# Nanobody design against 4-vinyl reductase 4VR

The target is 4-vinyl reductase 4VR from Methanotorris formicicus.

Target sequence: MSYIAIKKIKEKGSEITLYEIGYEFGKFLKPKNIRELKTFFRKNNLGILEIESRKPFILKVRECAMCGGLEINEPICYFDAGLLAGALECILNKTVVVDEIKCMGQGYDACYFKIGVVNNNPTISEY

Starting nanobody, numbered sequentially along the chain: QVQLQESGGGLVQAGGSLRLSCAASGRTFSKYNVGWFRQAPGKEREFVATVTAFRGIPVYADFVKGRFTLSRDNAKNMVYLQMNSLKPEDTAVYYCGAAPKGSGFTDEDSYKYWGQGTQVTVSS

The predicted pose of the binder on its target:
Amino acid sequence: MSYIAIKKIKEKGSEITLYEIGYEFGKFLKPKNIRELKTFFRKNNLGILEIESRKPFILKVRECAMCGGLEINEPICYFDAGLLAGALECILNKTVVVDEIKCMGQGYDACYFKIGVVNNNPTISEY
Amino acid sequence: QVQLQESGGGLVQAGGSLRLSCAASGRTFSKYNVGWFRQAPGKEREFVATVTAFRGIPVYADFVKGRFTLSRDNAKNMVYLQMNSLKPEDTAVYYCGAAPKGSGFTDEDSYKYWGQGTQVTVSS
């Protein structure tokens, strides 16, 4: 996705649309576990998905295809954040929210995604 | 650009309740995660609760333990934090913040717009 397209999306306030599209796509994938999701990322050249930390729950994507080569001052991988949320809901059978906290477009070594798992008690569950 | 204004703070006895309000002005309020942070004297600002733009999911810090309830009304550009069973440890300035979707639900640095804060004081 080009820098110009991302900039136009932000100017129109369409970031929520990309997250929503990614979420529906992740639900469609219906992975059974994180291993299947890692395989999907690798086979489709989306980057290398890894577990950075389990507590707090952070996933990272190295060589991210979405923001590679960009120069930006904030996280922009909205589609990937949504994709991870939808996919992880299938894996965990719980409500999941995902937030990109560091992005390769900002100059970091990978894109980092903080994972919030929400249960029936409205408290962030660490996984 | 979004402008935020907190209200509803004050002095309350331990065990009491307060309802904080965050009024937003500006366009596209519904496209932001809106959260509450608090800062006690001599401490760093800490996450309290946020409600997501997508699906309106409330997310709370562990110390809340069911005592606070967060809700949003996009038609009125309002977010409400109902605080029950208040403790002296809850004494702080409470700030409302807004973060673009896809960034920031618990991380202070992802919130781009902030209100001025409202003081909550819980006496023992």

All structures and binding effects described here are computed predictions, plausible but unmeasured.

## The binder's loops around target Tyr23

Problem: With the starting binder as the reference, what do its mutations Arg55Tyr and Ile57Val in CDR2 and Gly102Gln in CDR3 do?

Solution: The variant is predicted to be very harmful, and no reliable pose emerges. In the reference, binder Arg55 packs against and hydrogen-bonds to target Tyr23 and forms a salt bridge with target Glu89, which tyrosine cannot replace. Binder Ile57 rests on target Thr95 and Val97.

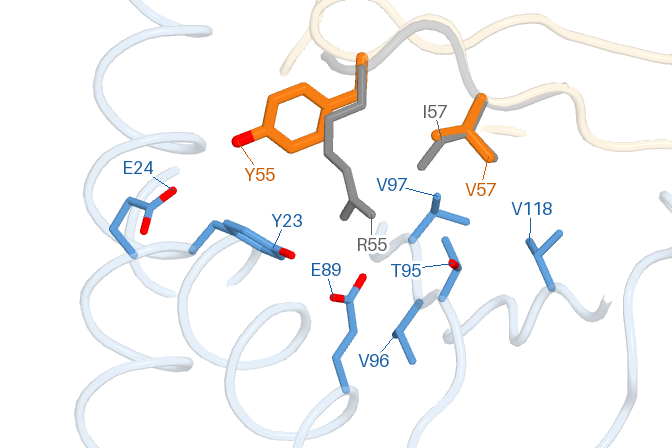
Arg55Tyr and Ile57Val overlaid on the reference pose near target Tyr23, Glu89 and Val97, with old side chains gray, new ones orange and target residues blue. Each close-up shows one of several predicted models, with close polar atoms joined by dashes; the text follows the consensus of the predictions, so the two can differ.

Problem: How does Arg55Leu fare with Ser103Tyr and Thr106Tyr in CDR3?

Solution: This set is predicted to be very harmful, leaving the binder's placement uncertain. Leucine lacks the arginine's charge, while both tyrosines add bulk where the binder previously made little contact. Either change could matter.

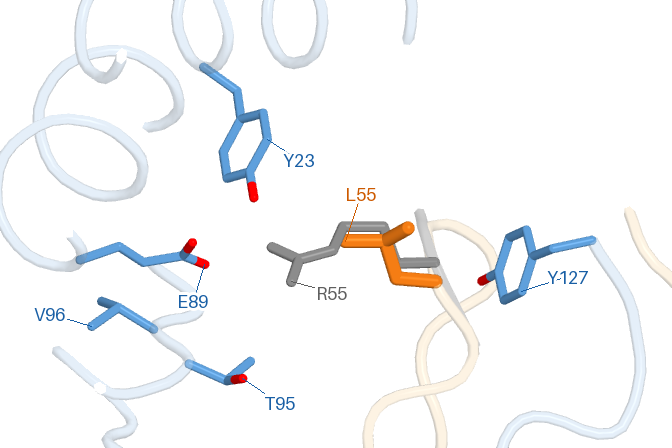
Arg55Leu near target Tyr23 and Glu89.

Problem: What follows from Phe54Met in CDR2 with Gly104Arg and Thr106Gln in CDR3?

Solution: The predicted effect is strongly harmful, with no dependable pose. The binder's Phe54 ring ordinarily lies against helical target residues Tyr19, Glu20 and Tyr23, and flexible methionine may fit there less well. The other two positions only graze the target in the reference.

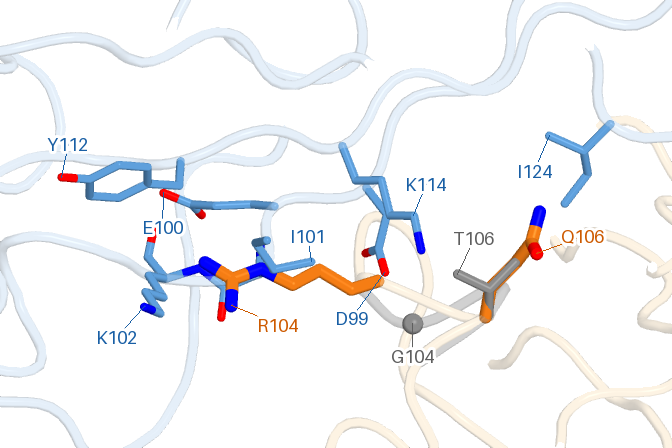
Thr106Gln and Gly104Arg overlaid on the reference pose near target Asp99 and Lys114.

Problem: What about Phe54Tyr, Arg55Ala and the CDR3 mutation Lys101Trp?

Solution: Together they are predicted to be very harmful. No trustworthy complex is available to explain why, but alanine cannot make the arginine's salt bridge, and tryptophan puts a large ring where lysine only brushed target Glu15.

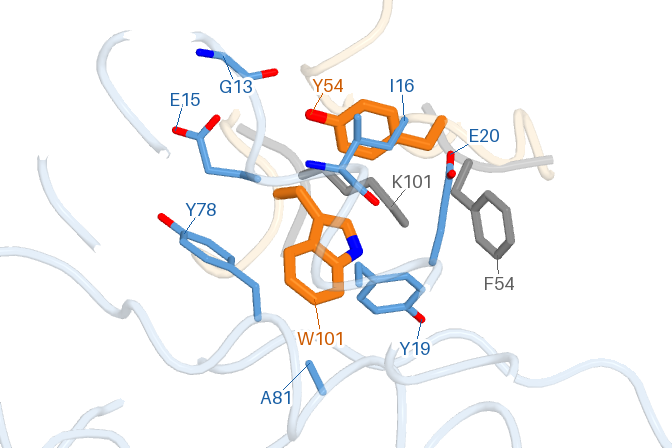
Lys101Trp and Phe54Tyr overlaid on the reference pose near target Glu15, Tyr19 and Glu20.

## CDR3 and the strand around target Asp99

Problem: How do Ser103Gly, Phe105Tyr and Asp107Asn, all in CDR3, compare with the reference?

Solution: They are predicted to be harmless, with no real gain, so the reference stays. Although the pose shifts, binder Tyr105 keeps the phenylalanine's packing on target Val97, Val98 and Asp99 and its backbone hydrogen bond to Asp99. The other new residues make only glancing contact.

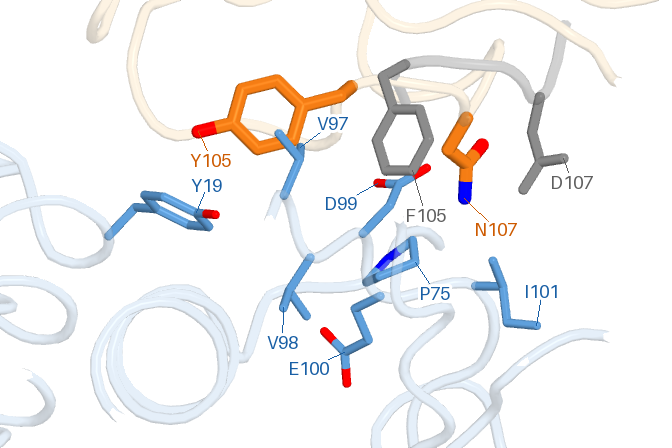
Phe105Tyr and Asp107Asn near target Pro75, Val97 and Asp99.

Problem: What happens with Pro58Leu in CDR2 plus Lys101Asp and Thr106Ser in CDR3?

Solution: The combination is predicted to be helpful and becomes the reference. All three positions go from marginal to definite contact in a shifted pose. Binder Leu58 packs on target Thr123, binder Ser106 hydrogen-bonds to target Lys114, and binder Asp101 hydrogen-bonds to target Thr17 and packs on Tyr19. These gains seem to outweigh placing Asp101 near the target's negative Glu20 and losing binder Phe105's backbone hydrogen bond.

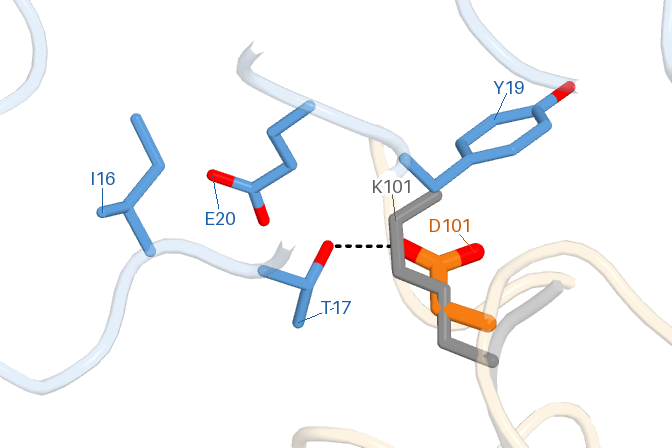
Lys101Asp near target Thr17, Tyr19 and Glu20.

Problem: What is the effect of Phe105Ile, Ser106Thr and Asp107Gly in CDR3?

Solution: The variant is predicted to be harmless but no better, and is not kept. As the pose shifts, binder Ile105 still covers target Val97 and Asp99, while positions 106 and 107 lose their polar bonds to target Lys114. Fresh packing on target Tyr127, and removal of an acid beside target Asp99, may compensate.

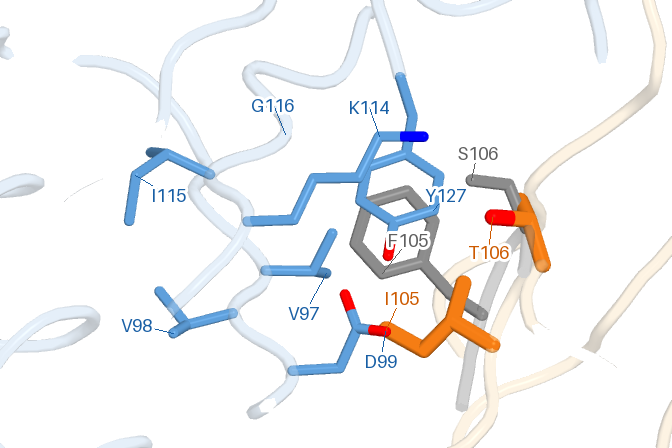
Phe105Ile and Ser106Thr near target Val97, Lys114 and Tyr127.

## The helical face and neighboring strand

Problem: How does the binder respond to Thr52Ile, Phe54Lys and Arg55Gln in CDR2?

Solution: These mutations are predicted to be very harmful, and no credible pose results. Lysine removes the ring lying against target Tyr19 and Tyr23, and glutamine offers target Glu89 no opposite charge. Binder Thr52 had only skimmed target Val97.

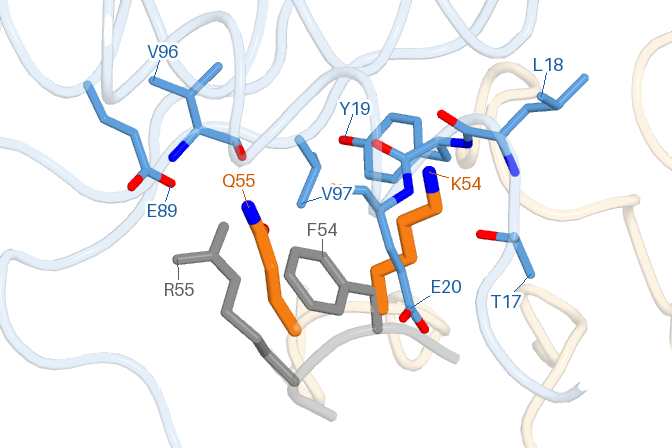
Arg55Gln and Phe54Lys overlaid on the reference pose near target Tyr19, Glu20 and Glu89.

Problem: What do Phe54Trp, Asp101Val and Gly104Arg do together?

Solution: They are predicted to be strongly harmful. Binder Trp54 keeps the helix packing and hydrogen-bonds to target Glu20, while binder Arg104 trades a backbone bond to target Asp99 for a salt bridge with target Glu74. However, binder Val101 cannot keep the hydrogen bond to target Thr17, and binder Lys31 and Pro100 lose their packing as the pose shifts. Those losses may outweigh the new bonds.

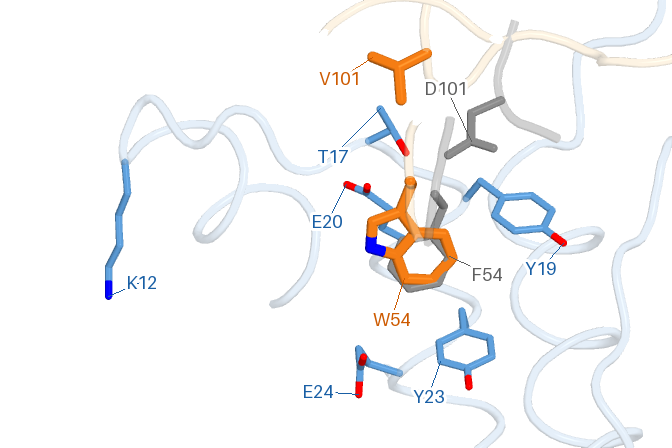
Phe54Trp and Asp101Val near target Thr17, Glu20 and Tyr23.

Problem: What results from Arg55Leu with Gly102Ala and Ser103Arg?

Solution: The predicted result is harmful. Binder Ala102 adds packing on target Tyr19 and Tyr78, and binder Arg103 gains a salt bridge with target Asp99. Binder Leu55 still touches target Tyr23 but loses both the hydrogen bond and the bridge to target Glu89, suggesting that packing alone is insufficient there.

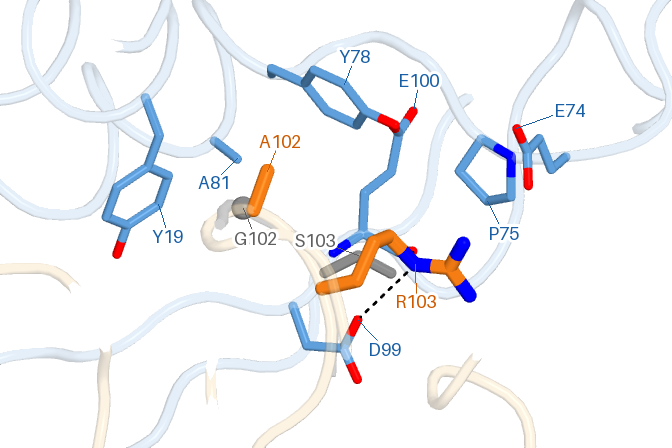
Gly102Ala and Ser103Arg near target Tyr19, Tyr78 and Asp99.

Problem: How do Arg55Gly, Ser103Ala and Phe105Trp fare?

Solution: The trio is predicted to be very harmful and yields no reliable complex. Glycine removes the side chain that engages target Tyr23 and Glu89. Tryptophan might also crowd the target strands around Val97 and Lys114, where binder Phe105 sits.

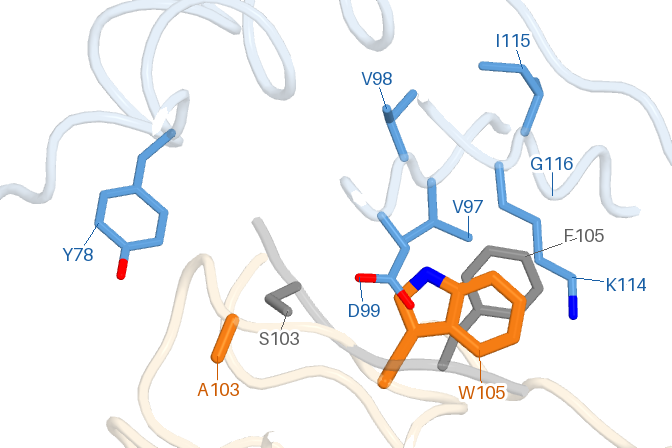
Phe105Trp and Ser103Ala near target Tyr78, Val97 and Lys114.

## The Pro75 loop and the target's tail

Problem: What comes of Gly56Leu in CDR2 with Gly104Ser and Asp107Asn in CDR3?

Solution: This variant is predicted to be helpful and is the new reference. Binder Ser104 hydrogen-bonds to target Asp99 and the Glu100 backbone. Binder Asn107 gives up a salt bridge with target Lys114, but removes a negative charge near Asp99 and packs on target Pro75. Binder Leu56 makes no lasting contact, yet in the shifted pose binder Leu58 pairs its backbone with target Thr123 and Ser125. No mutation can take sole credit.

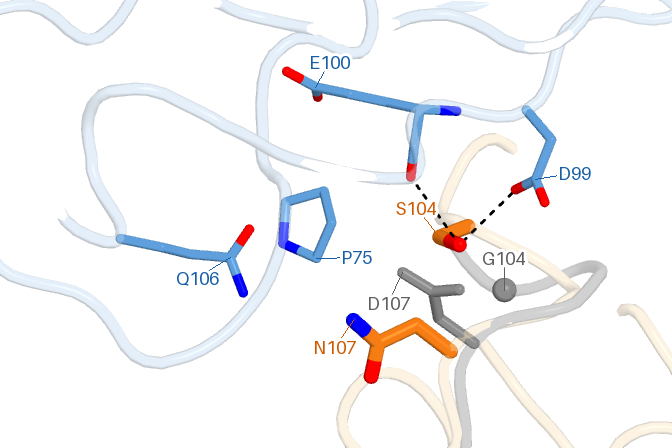
Asp107Asn and Gly104Ser near target Pro75, Asp99 and Glu100, with the old binder overlaid on the new pose.

Problem: What changes with Gly102Ala, Phe105Leu and Ser110Asn in CDR3?

Solution: The set is predicted to be harmful. The binder adopts a different pose, in which its Leu105 leaves target Val97, Asp99 and Tyr127, and its Asn110 lacks the serine's hydrogen bond to target Glu74. Binder Ala102 reaches target Val97 and Asp99 instead, apparently without making up the loss.

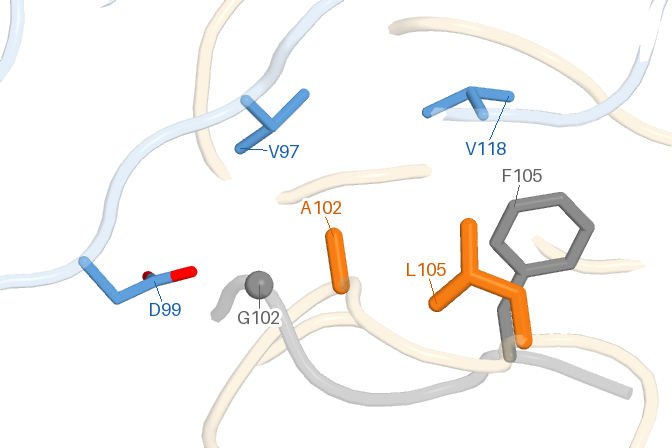
Phe105Leu and Gly102Ala near target Val97, Asp99 and Val118, with the old binder overlaid on the new pose.

Problem: How do Leu58Asp and Val59Ala in CDR2 perform with Asp109Asn in CDR3?

Solution: They are predicted to be helpful, and all pass into the reference. Binder Asp58 keeps the backbone pairing and packs on target Ile124, while the smaller Ala59 still reaches target Tyr127. Binder Asn109 hydrogen-bonds to the target's Asn73 backbone, and its neutrality may suit nearby target Glu74. Binder Asp62 also gains a salt bridge with target Lys114.

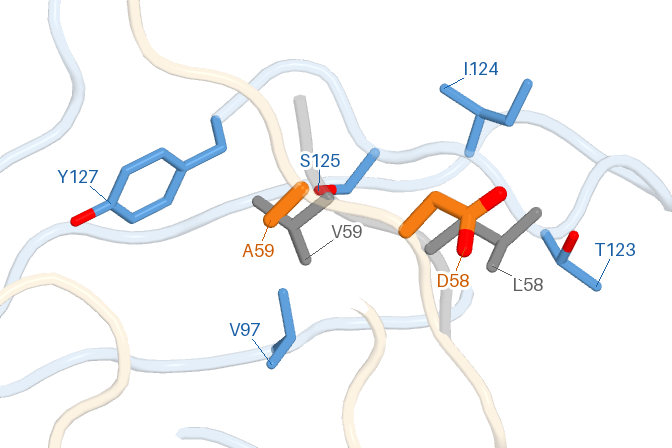
Leu58Asp and Val59Ala near target Thr123, Ile124, Ser125 and Tyr127.

Problem: What do Phe54Tyr, Ser103Gly and Ser110Ala do to this reference?

Solution: Their predicted effect is very harmful. Binder Tyr54 retains its packing and adds a hydrogen bond to target Glu24. Binder Gly103 swaps packing on target Tyr78 for a backbone bond to target Glu100, and binder Ala110 cannot hydrogen-bond to target Glu74. Binder contacts with target Thr95, Thr123 and Ile124 also fall away, though none of this clearly explains so large a drop.

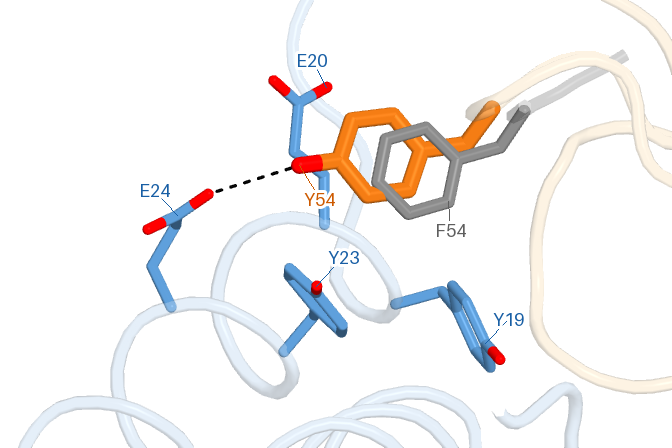
Phe54Tyr near target Tyr19, Glu20, Tyr23 and Glu24.

Problem: What is the outcome of Ile57Tyr and Ala59Val in CDR2 with Ser106Asn in CDR3?

Solution: The variant is predicted to be very harmful, with no convincing pose. Tyrosine may be too large for the isoleucine's place on target Thr95 and Val97, and asparagine may disrupt the serine's hydrogen bonds to target Asp99 and Tyr127. Valine at binder position 59 was tolerated earlier, making it a weaker suspect.

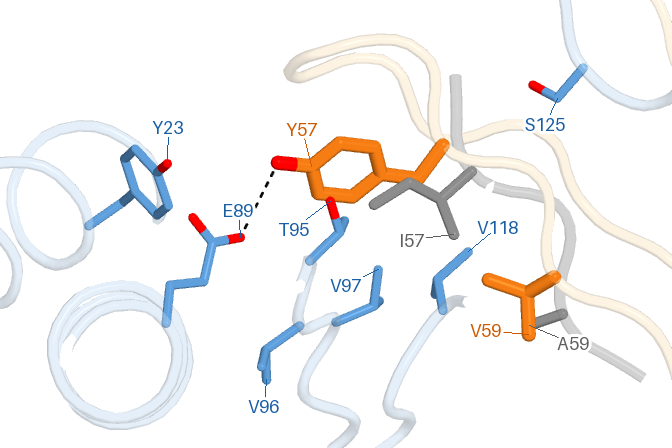
Ile57Tyr and Ala59Val near target Thr95, Val97 and Ser125.

## The whole interface

The best design carries Gly56Leu, Pro58Asp, Val59Ala, Lys101Asp, Gly104Ser, Thr106Ser, Asp107Asn and Asp109Asn. It is predicted to bind far better than the starting nanobody, with a confidently modelled interface.

Final sequence: QVQLQESGGGLVQAGGSLRLSCAASGRTFSKYNVGWFRQAPGKEREFVATVTAFRLIDAYADFVKGRFTLSRDNAKNMVYLQMNSLKPEDTAVYYCGAAPDGSSFSNENSYKYWGQGTQVTVSS

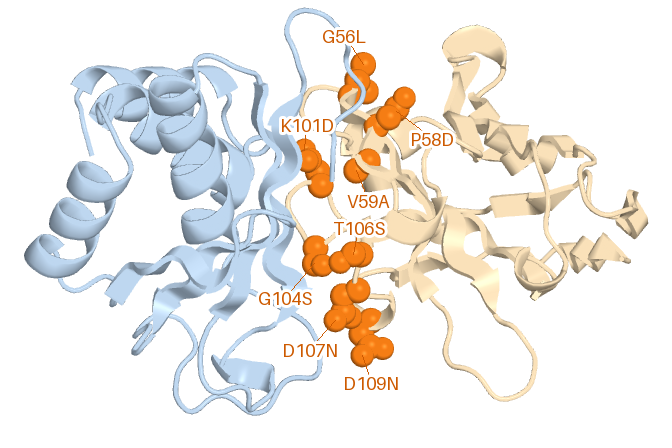
The final complex, with the target pale blue, the binder pale orange and side chains that differ from the start as orange spheres.

On the helical face, the predictions favor binder Phe54 against target Tyr19, Glu20 and Tyr23, and binder Arg55 reaching Tyr23 and Glu89. On the strand, they favor binder Ile57 over target Thr95 and Val97, and a hydrophobic side chain at binder position 105, where phenylalanine, tyrosine and isoleucine all appear workable.

Around target Asp99 and the loop from Asn73 to Pro75, they favor small, neutral hydrogen-bonding residues: binder Ser104, Ser106, Asn107, Asn109 and Ser110. The target's tail is held by backbone pairing at binder position 58 and packing from binder Phe47, Ala59 and Tyr60. Binder Asp101 meets target Thr17, while binder Asp62 and Lys112 form salt bridges with target Lys114 and Glu74.

The predictions argue against replacing binder Phe54, Arg55, Ile57 or Gly102, or putting arginine at position 104. Every such variant fares worse, even when it gains new bonds, although each includes other mutations that may share the blame.